Substitutions in an antibody Fv against the Vibrio Rho-binding antiterminator

Target, the Rho-binding antiterminator from Vibrio (residues unprefixed): MVTCSQYDYIELACLFHLPVKLTLKNGLTYSGTAMDTLRNEHQQECIVLKNEQSEHLIETNALLMMEALSSHPHFTLIKFD

Starting Fv (heavy chain H: and light chain L:, each numbered sequentially): VH: QVQLVQSGAEVKKPGSSVKVSCKASGGTFSNFGISWVRQAPGQGLEWMGWITPEYDSTNYAQKFQGRVIITADESSNTAYMELNSLKSEDTAVYYCAKFDNLFDPERGPPLDMAFDIWGQGTMVTVSS VL: DIVLTQTPLSLPVSLGDQASISCRSSQSRLSRHRRRYAHWYLQKPGQSPKLLIYKVSERASGVPDRFSGSGSGTDFTLKISRVEAEDLGVYFCSQRFSTSPITFGAGTKLELK

Predicted complex (target, then binder):
Amino acid sequence: MVTCSQYDYIELACLFHLPVKLTLKNGLTYSGTAMDTLRNEHQQECIVLKNEQSEHLIETNALLMMEALSSHPHFTLIKFD
Amino acid sequence: QVQLVQSGAEVKKPGSSVKVSCKASGGTFSNFGISWVRQAPGQGLEWMGWITPEYDSTNYAQKFQGRVIITADESSNTAYMELNSLKSEDTAVYYCAKFDNLFDPERGPPLDMAFDIWGQGTMVTVSS
Amino acid sequence: DIVLTQTPLSLPVSLGDQASISCRSSQSRLSRHRRRYAHWYLQKPGQSPKLLIYKVSERASGVPDRFSGSGSGTDFTLKISRVEAEDLGVYFCSQRFSTSPITFGAGTKLELK
Repeated sequence: MVTCSQYDYIELACLFHLPVKLTLKNGLTYSGTAMDTLRNEHQQECIVLKNEQSEHLIETNALLMMEALSSHPHFTLIKFD
Repeated sequence: QVQLVQSGAEVKKPGSSVKVSCKASGGTFSNFGISWVRQAPGQGLEWMGWITPEYDSTNYAQKFQGRVIITADESSNTAYMELNSLKSEDTAVYYCAKFDNLFDPERGPPLDMAFDIWGQGTMVTVSS
Repeated sequence: DIVLTQTPLSLPVSLGDQASISCRSSQSRLSRHRRRYAHWYLQKPGQSPKLLIYKVSERASGVPDRFSGSGSGTDFTLKISRVEAEDLGVYFCSQRFSTSPITFGAGTKLELK
């Protein structure tokens, strides 16, 4: 039986352009639409989060949790270790 | 088992539009998404876009962005593909195909985008 | 843009032959955490495509075990251990590399000599 990893949920959010709230380990939060993943100039995997005002590249290693901001079947809350 | 049945063949003039329907039976759109793929005579497969009807997520191939509109009506389990500003090179068979958008114990998370059920195809001929 | 190159484009065989079809992508963009999703479809004459192999190597329901898929990185292979008449048709690979685009190869026609 196949299970989901925490990184599978990041890919799902990006593939389906899901609106999410990200909480970082440093306590900062960001809300927006998950758009893609890419590597920054330091070769760290990032999630691209877009809202009407800005676009953020957030290192996935810095995430504490991801919350769904819409109703969908994939997740409500993902906690990262 | 899900089945996809498409609307019938159409003959269109250049500059007009076509809207092809794809009705799902044996399931509901909340459990899957619909992709559209076309095939010109004697040619290969060309992905056009998809929709996940439950939460209205659409993605279009860049080639078709601005000309294609993919919609769904959950009450009738029917997806639609509308292609505007038709040209002779749009002559093709248009397929709808299902992909899973839910976790499956055998296939895993819905990340693969494999098209496991296809409609019978709709021939669209664009000629003056 | 990512291009999938299938080789050969035409593969004449005799029944009972082993057949091998290759699909190579122009780019590898895998991160440590992402999987490459490569699939194989068969389109028999006058029919819609049918899924044969998904996620590189997984046989779809009802697909006989004479079909196998393998590969990694940019190179993927479909093998048929013993070709039967029902296997004739055009084989397409597809891949997903990012959150939106799906790309098909140009197809390989498996046909009798």

All structures and binding outcomes here are computed predictions, and none has been measured.

1. What does H:Asn101Gly/L:Arg96Leu, in CDR-H3 and CDR-L3, do to the starting design? Result: Predicted affinity falls. Originally H:Asn101 rests against target Phe16 and L:Arg96 against Leu15. Glycine removes a side chain and loosens the backbone, while leucine removes a charge. Either could matter, but the mutant cannot be placed reliably on the target. The starting design remains the current lead.

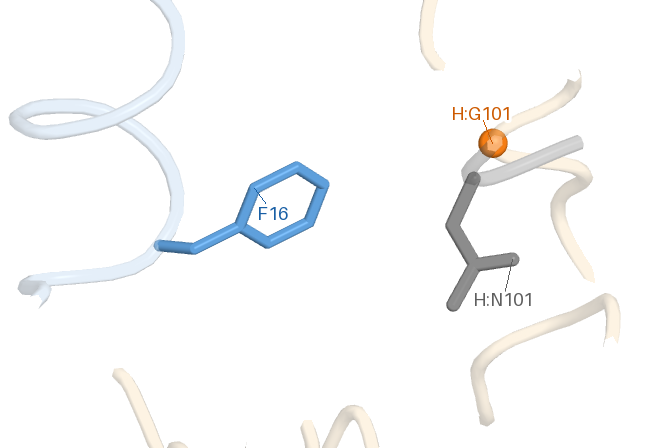
H:Asn101Gly beside target Phe16, with the old side chain gray, the new residue orange and the target blue. Throughout, dashed lines are the polar contacts of just the one model drawn; only those that persist from model to model count as bonds in the text.

2. How does H:Gly108Arg/H:Leu111Met, both in CDR-H3, fare? Result: This mutant is a poorer predicted binder and is dropped. In the current lead, H:Gly108 grazes target Val2, and H:Leu111 lies against Asp8, Glu11 and Leu12. Arginine may restrict the loop, or flexible methionine may fit less snugly, but the modelled complex is too uncertain to tell.

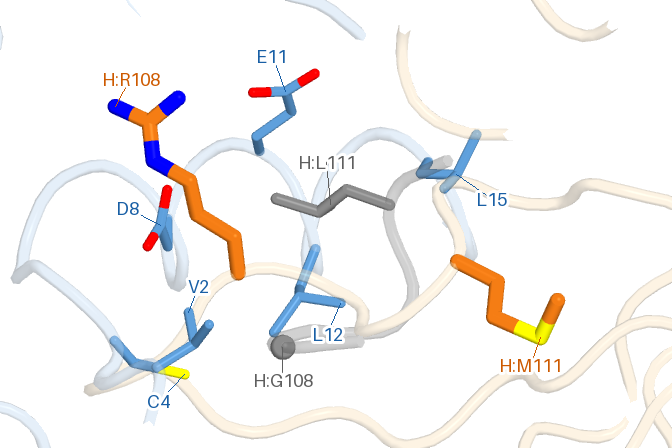
H:Gly108Arg/H:Leu111Met overlaid on the earlier design's pose, near target Val2, Asp8, Glu11 and Leu12.

3. What follows from L:Thr99Val/L:Pro101Leu in CDR-L3? Result: Predicted affinity rises sharply, and the mutant becomes the current lead. Valine replaces threonine's hydroxyl with a methyl, giving up a hydrogen bond to the target's Met35 backbone while still touching Cys14, Leu15 and Asp36. A nonpolar group plausibly suits this partly hydrophobic patch. Neither residue at L:101 makes lasting contact, though replacing proline may reshape the loop. The Fv shifts: H:Thr52 reaches Leu15, H:Ser57 hydrogen-bonds to the Leu15 backbone, and the L:Arg29 backbone bonds to Arg39, while H:Pro110 leaves Leu12 and L:Arg96 leaves Leu15.

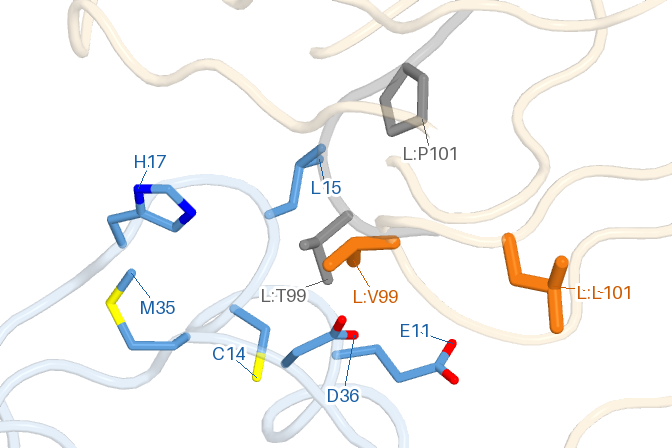
L:Thr99Val/L:Pro101Leu with target Cys14, Leu15, Met35 and Asp36.

4. How does L:Ser31Ala/L:Ser98Glu, in CDR-L1 and CDR-L3, compare? Result: It is predicted to bind much more weakly and is set aside. Alanine cannot keep the L:Ser31 hydrogen bond to target Glu45. L:Ser98 bonds to Asp36, whereas glutamate bonds to Thr37 and brings negative charge toward an acidic surface, probably at a cost. The L:Arg29 bond to Arg39 and the L:Val99 contact with Leu15 also disappear.

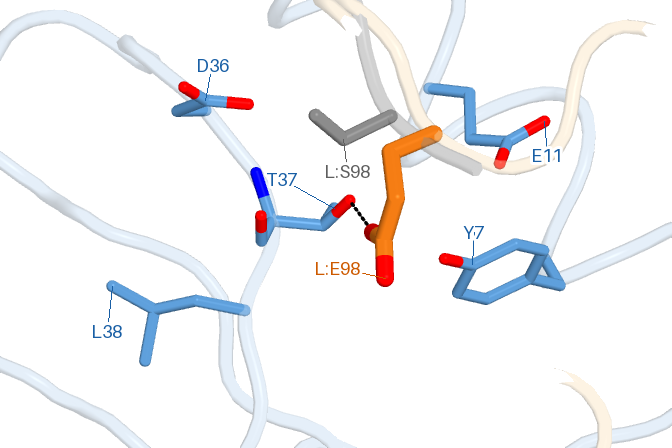
L:Ser98Glu with target Tyr7, Glu11, Asp36 and Thr37.

5. What is the effect of H:Thr52His/H:Arg107Gly, in CDR-H2 and CDR-H3? Result: The pair is expected to reduce affinity greatly, so the current lead stands. H:Thr52 touches target Leu15 and Phe16, but histidine reaches only Phe16. H:Tyr55 also loses Leu18 and H:Asn101 loses Phe16, suggesting that the ring crowds its neighbors. H:Arg107 only brushes Val2, and glycine has no stable contact, although added loop flexibility could contribute.

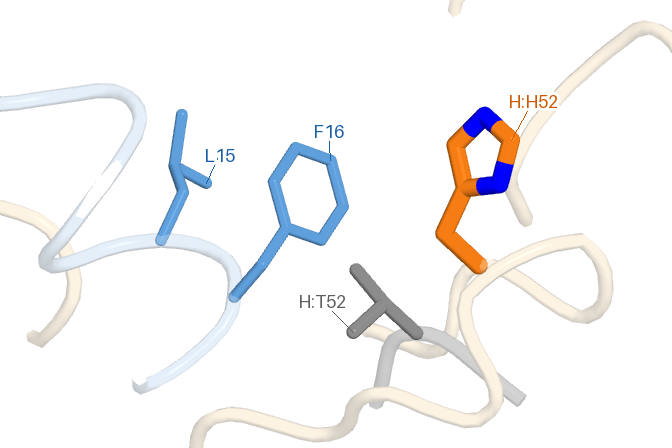
H:Thr52His with target Leu15 and Phe16.

6. What happens with H:Tyr55Thr/L:Ser100Thr, in CDR-H2 and CDR-L3? Result: Predicted affinity falls steeply, and neither substitution is kept. H:Tyr55 lies across target Phe16 and Leu18 and hydrogen-bonds to His74. Threonine retains only Phe16, apparently being too short for the rest. L:Thr100 preserves serine's bond to Asp36 and presses against that residue, but neighboring L:Ser98 loses its own bond there. New bonds from L:Arg34 to Tyr7 and Thr37 do not make up the difference.

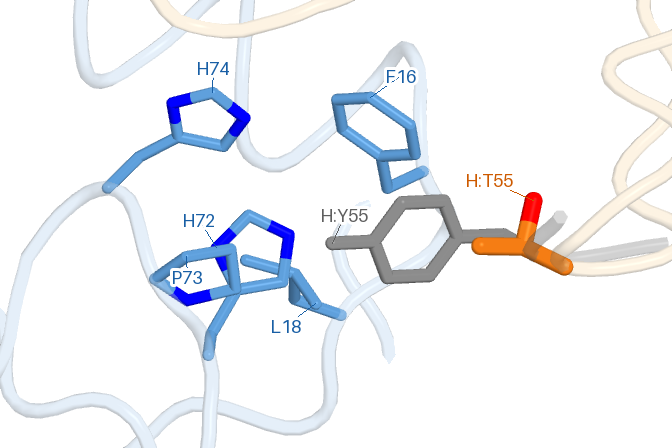
H:Tyr55Thr with target Phe16, Leu18, His72, Pro73 and His74.

7. How does the current lead respond to H:Asn101Tyr/H:Arg107Ser in CDR-H3? Result: The mutant is predicted to bind more tightly and takes over as the current lead. Where asparagine meets only target Phe16, tyrosine covers Leu15 too, plausibly burying more hydrophobic surface under its ring. H:107 trades a glancing contact with Val2 for one with Cys4, and L:Val99 gains Glu11. The contacts point toward tyrosine, but neither substitution is tested alone.

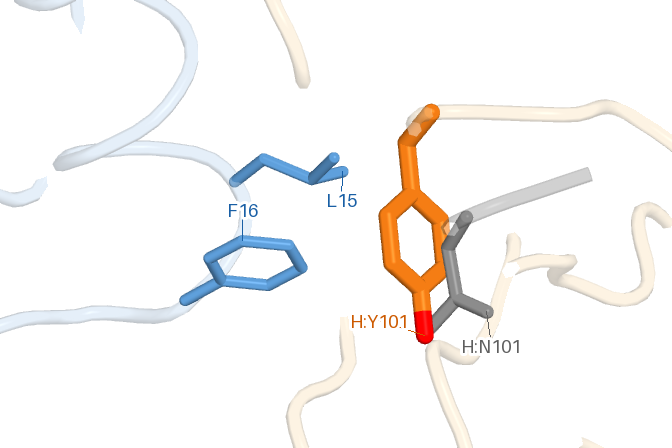
H:Asn101Tyr with target Leu15 and Phe16.

8. What comes of L:Arg32Ser/L:Val99Thr, in CDR-L1 and CDR-L3? Result: This is a far poorer predicted binder and is discarded. L:Ser32 loses arginine's faint contact with target Asn61. L:Thr99 keeps Cys14 and Leu15, loses Glu11, and hydrogen-bonds to Asp36 where valine simply rests against it. Burying a hydroxyl may cost more than that bond repays, though this pair cannot separate the two substitutions.

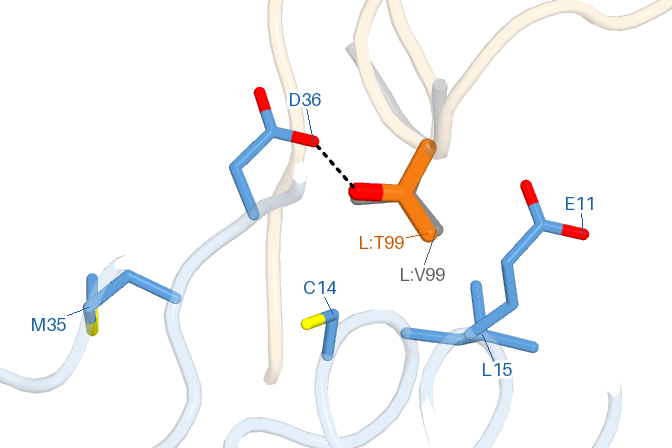
L:Val99Thr with target Glu11, Cys14, Leu15 and Asp36.

9. How does H:Thr52Leu/H:Met113Asn, in CDR-H2 and CDR-H3, perform? Result: It is predicted to be strongly deleterious, leaving the current lead in place. H:Met113 sits against target Leu15, a contact that the shorter, polar asparagine loses. H:Leu52 still touches Leu15 and Phe16, yet its bulk may disturb the loop, since H:Tyr55 loses its hydrogen bond to His74 and H:Asn59 its bond to the Leu15 backbone.

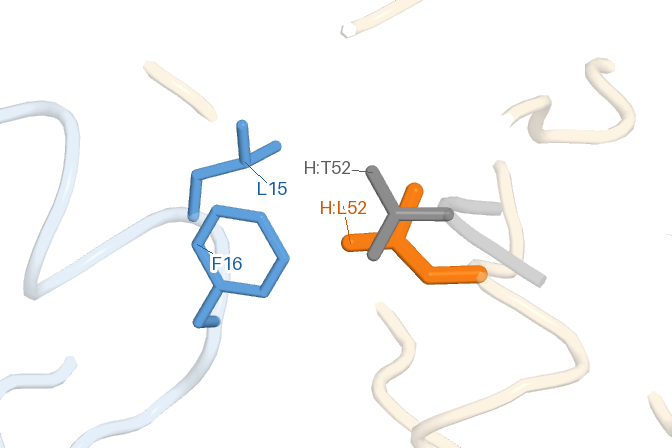
H:Thr52Leu with target Leu15 and Phe16.

10. What does L:Arg32Tyr/L:Arg96Gln, in CDR-L1 and CDR-L3, bring? Result: The pair is predicted to be neutral and is not carried forward. Tyrosine skims target Asn61 much as arginine does. The salt bridge from L:Arg96 to Glu11 becomes a hydrogen bond from glutamine, and H:Pro110 regains Leu12. An uncharged polar partner for Glu11 therefore seems adequate at L:96.

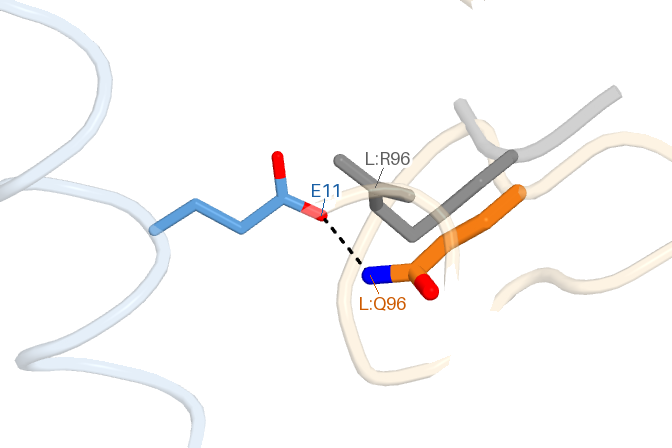
L:Arg96Gln with target Glu11.

11. What is expected of H:Ser107Ile/L:Val99Arg, in CDR-H3 and CDR-L3? Result: Predicted affinity falls heavily, and the current lead is retained. H:Ser107 hardly reaches target Cys4, whereas L:Val99 nestles among Glu11, Cys14, Leu15 and Asp36. Arginine may be too long for that site despite the nearby acids. No dependable bound arrangement emerges, so this remains an inference.

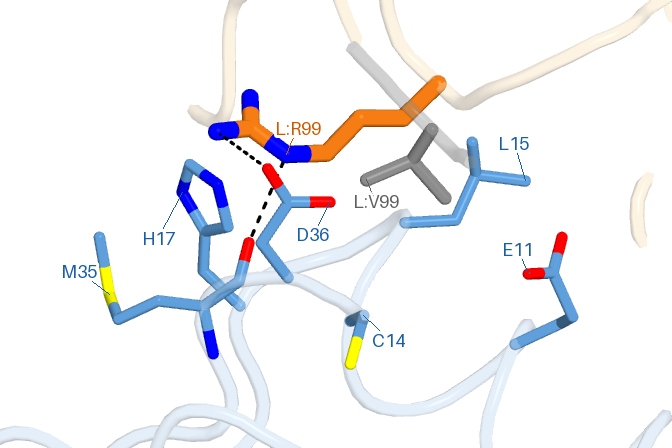
L:Val99Arg with target Glu11, Cys14, Leu15 and Asp36.

12. Where does H:Tyr55Asp/H:Asn59Asp, both in CDR-H2, leave the design? Result: It is predicted to bind more weakly and is not adopted. H:Asp55 keeps target Phe16 but, like threonine, loses Leu18 and His74. H:Asp59 still bonds to His17 but no longer to the Leu15 backbone, probably because it lacks asparagine's amide donor. The Fv repositions, taking H:Thr52 off Phe16 and breaking the salt bridge from L:Arg34 to Glu11. New contacts, including H:Tyr101 against His74, may soften the loss.

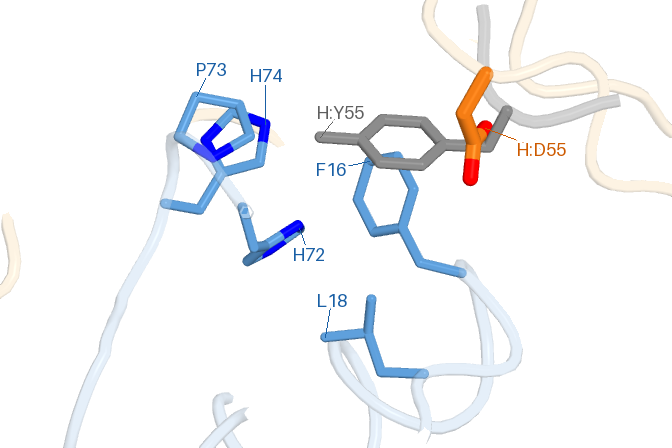
H:Tyr55Asp with target Phe16, Leu18, His72, Pro73 and His74.

13. How does H:Ser57Ala/L:Arg32Ser, in CDR-H2 and CDR-L1, turn out? Result: Predicted affinity is essentially unchanged, and the current lead stays. H:Ala57 remains against target Phe16 and His17 without serine's hydrogen bond to the Leu15 backbone, so that bond appears dispensable. L:32 exchanges a marginal contact with Asn61 for one with Arg39. Tolerance of L:Arg32Ser here suggests that L:Val99Thr drives the loss in mutant 8.

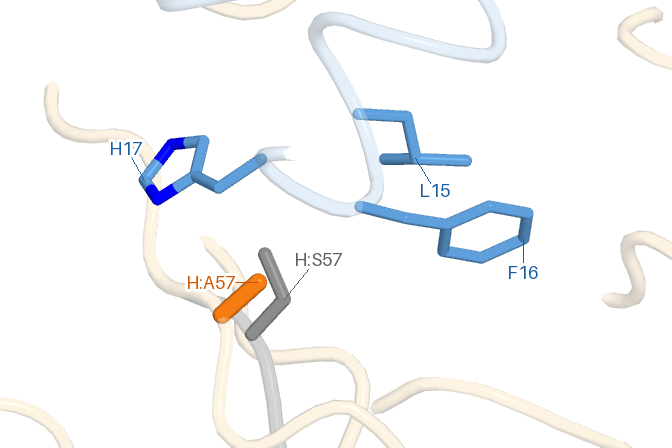
H:Ser57Ala with target Leu15, Phe16 and His17.

14. What about H:Ser107Pro/L:Ser100Trp, in CDR-H3 and CDR-L3? Result: These substitutions are expected to reduce affinity severely and are left behind. Tryptophan gives up serine's hydrogen bond to target Asp36, instead leaning on His17 and bonding to the Met35 backbone. It may displace CDR-H2, as H:Thr52 leaves Leu15, the H:Thr58 backbone loses its bond to His17, and H:Asn59 loses the Leu15 backbone. H:Pro107 merely grazes Tyr9, but could also constrain its loop.

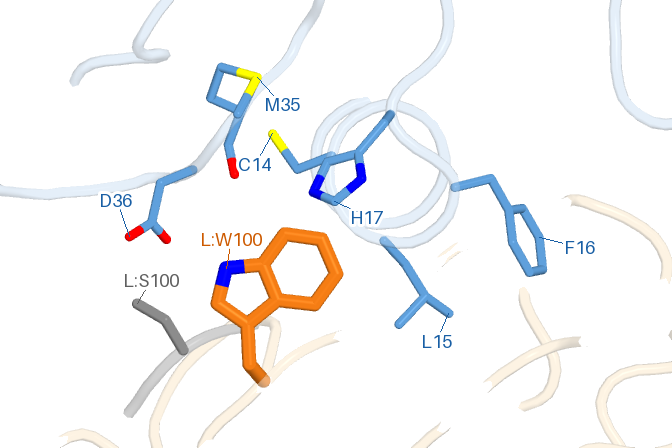
L:Ser100Trp with target Leu15, His17, Met35 and Asp36.

15. What does H:Ser107Glu/H:Met113Ile, both in CDR-H3, do? Result: The mutant is a comparable predicted binder and does not replace the current lead. H:Glu107 has no lasting target contact, and H:Ile113 only skims Leu15, which methionine meets fully. L:Val99 also loses Glu11. The contacts do not explain why these losses cost so little, though isoleucine does preserve methionine's hydrophobic character.

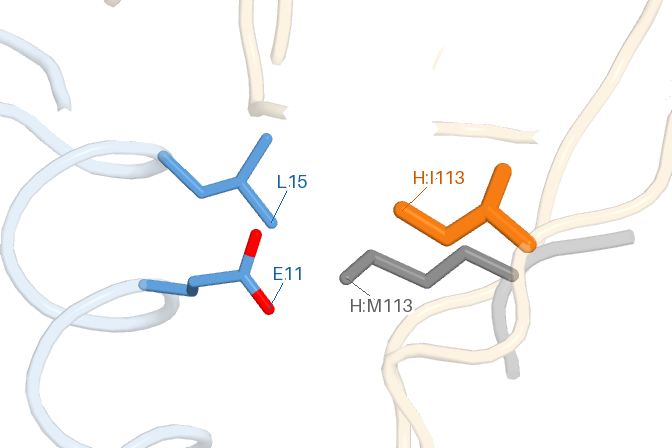
H:Met113Ile with target Glu11 and Leu15.

The best design overall is mutant 7, a far better predicted binder than the start. It carries H:Asn101Tyr/H:Arg107Ser/L:Thr99Val/L:Pro101Leu, and its interface is modelled with confidence.

Final Fv: VH: QVQLVQSGAEVKKPGSSVKVSCKASGGTFSNFGISWVRQAPGQGLEWMGWITPEYDSTNYAQKFQGRVIITADESSNTAYMELNSLKSEDTAVYYCAKFDYLFDPESGPPLDMAFDIWGQGTMVTVSS VL: DIVLTQTPLSLPVSLGDQASISCRSSQSRLSRHRRRYAHWYLQKPGQSPKLLIYKVSERASGVPDRFSGSGSGTDFTLKISRVEAEDLGVYFCSQRFSVSLITFGAGTKLELK

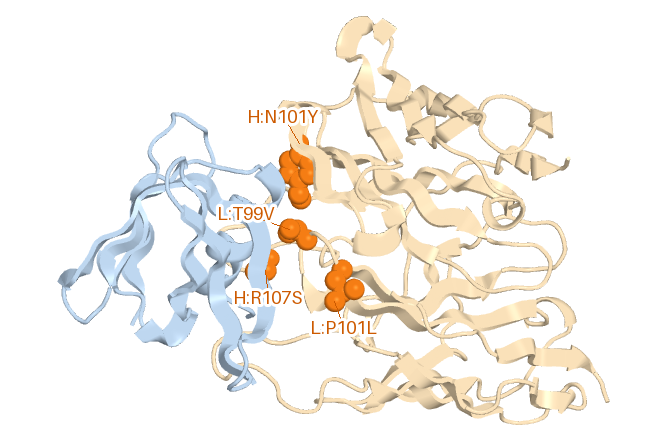
The final complex, with the target pale blue, the Fv pale orange and the side chains that differ from the start as orange spheres.

The predictions favor a binder that encloses target Leu15 and Phe16 with aromatic and nonpolar side chains: H:Trp50, H:Phe99, H:Tyr101, a hydrophobic residue at H:113 and compact L:Val99. In CDR-H2 they favor small H:Thr52, the reach of H:Tyr55 to Leu18 and His74, and the amide of H:Asn59. Around this core, the target's acidic residues are best met by small hydrogen-bond donors or positive charges, with L:Ser98 and L:Ser100 at Asp36 and L:Arg34 at Glu11 and Glu45. H:57, H:107, L:32 and L:96 appear to allow some variation.

Because the substitutions come in pairs, individual preferences are inferred. On that basis, the predictions disfavor added bulk at H:52 or L:100, short side chains at H:55, glycine at H:101, a polar or charged residue at L:99, and negative charge at L:98.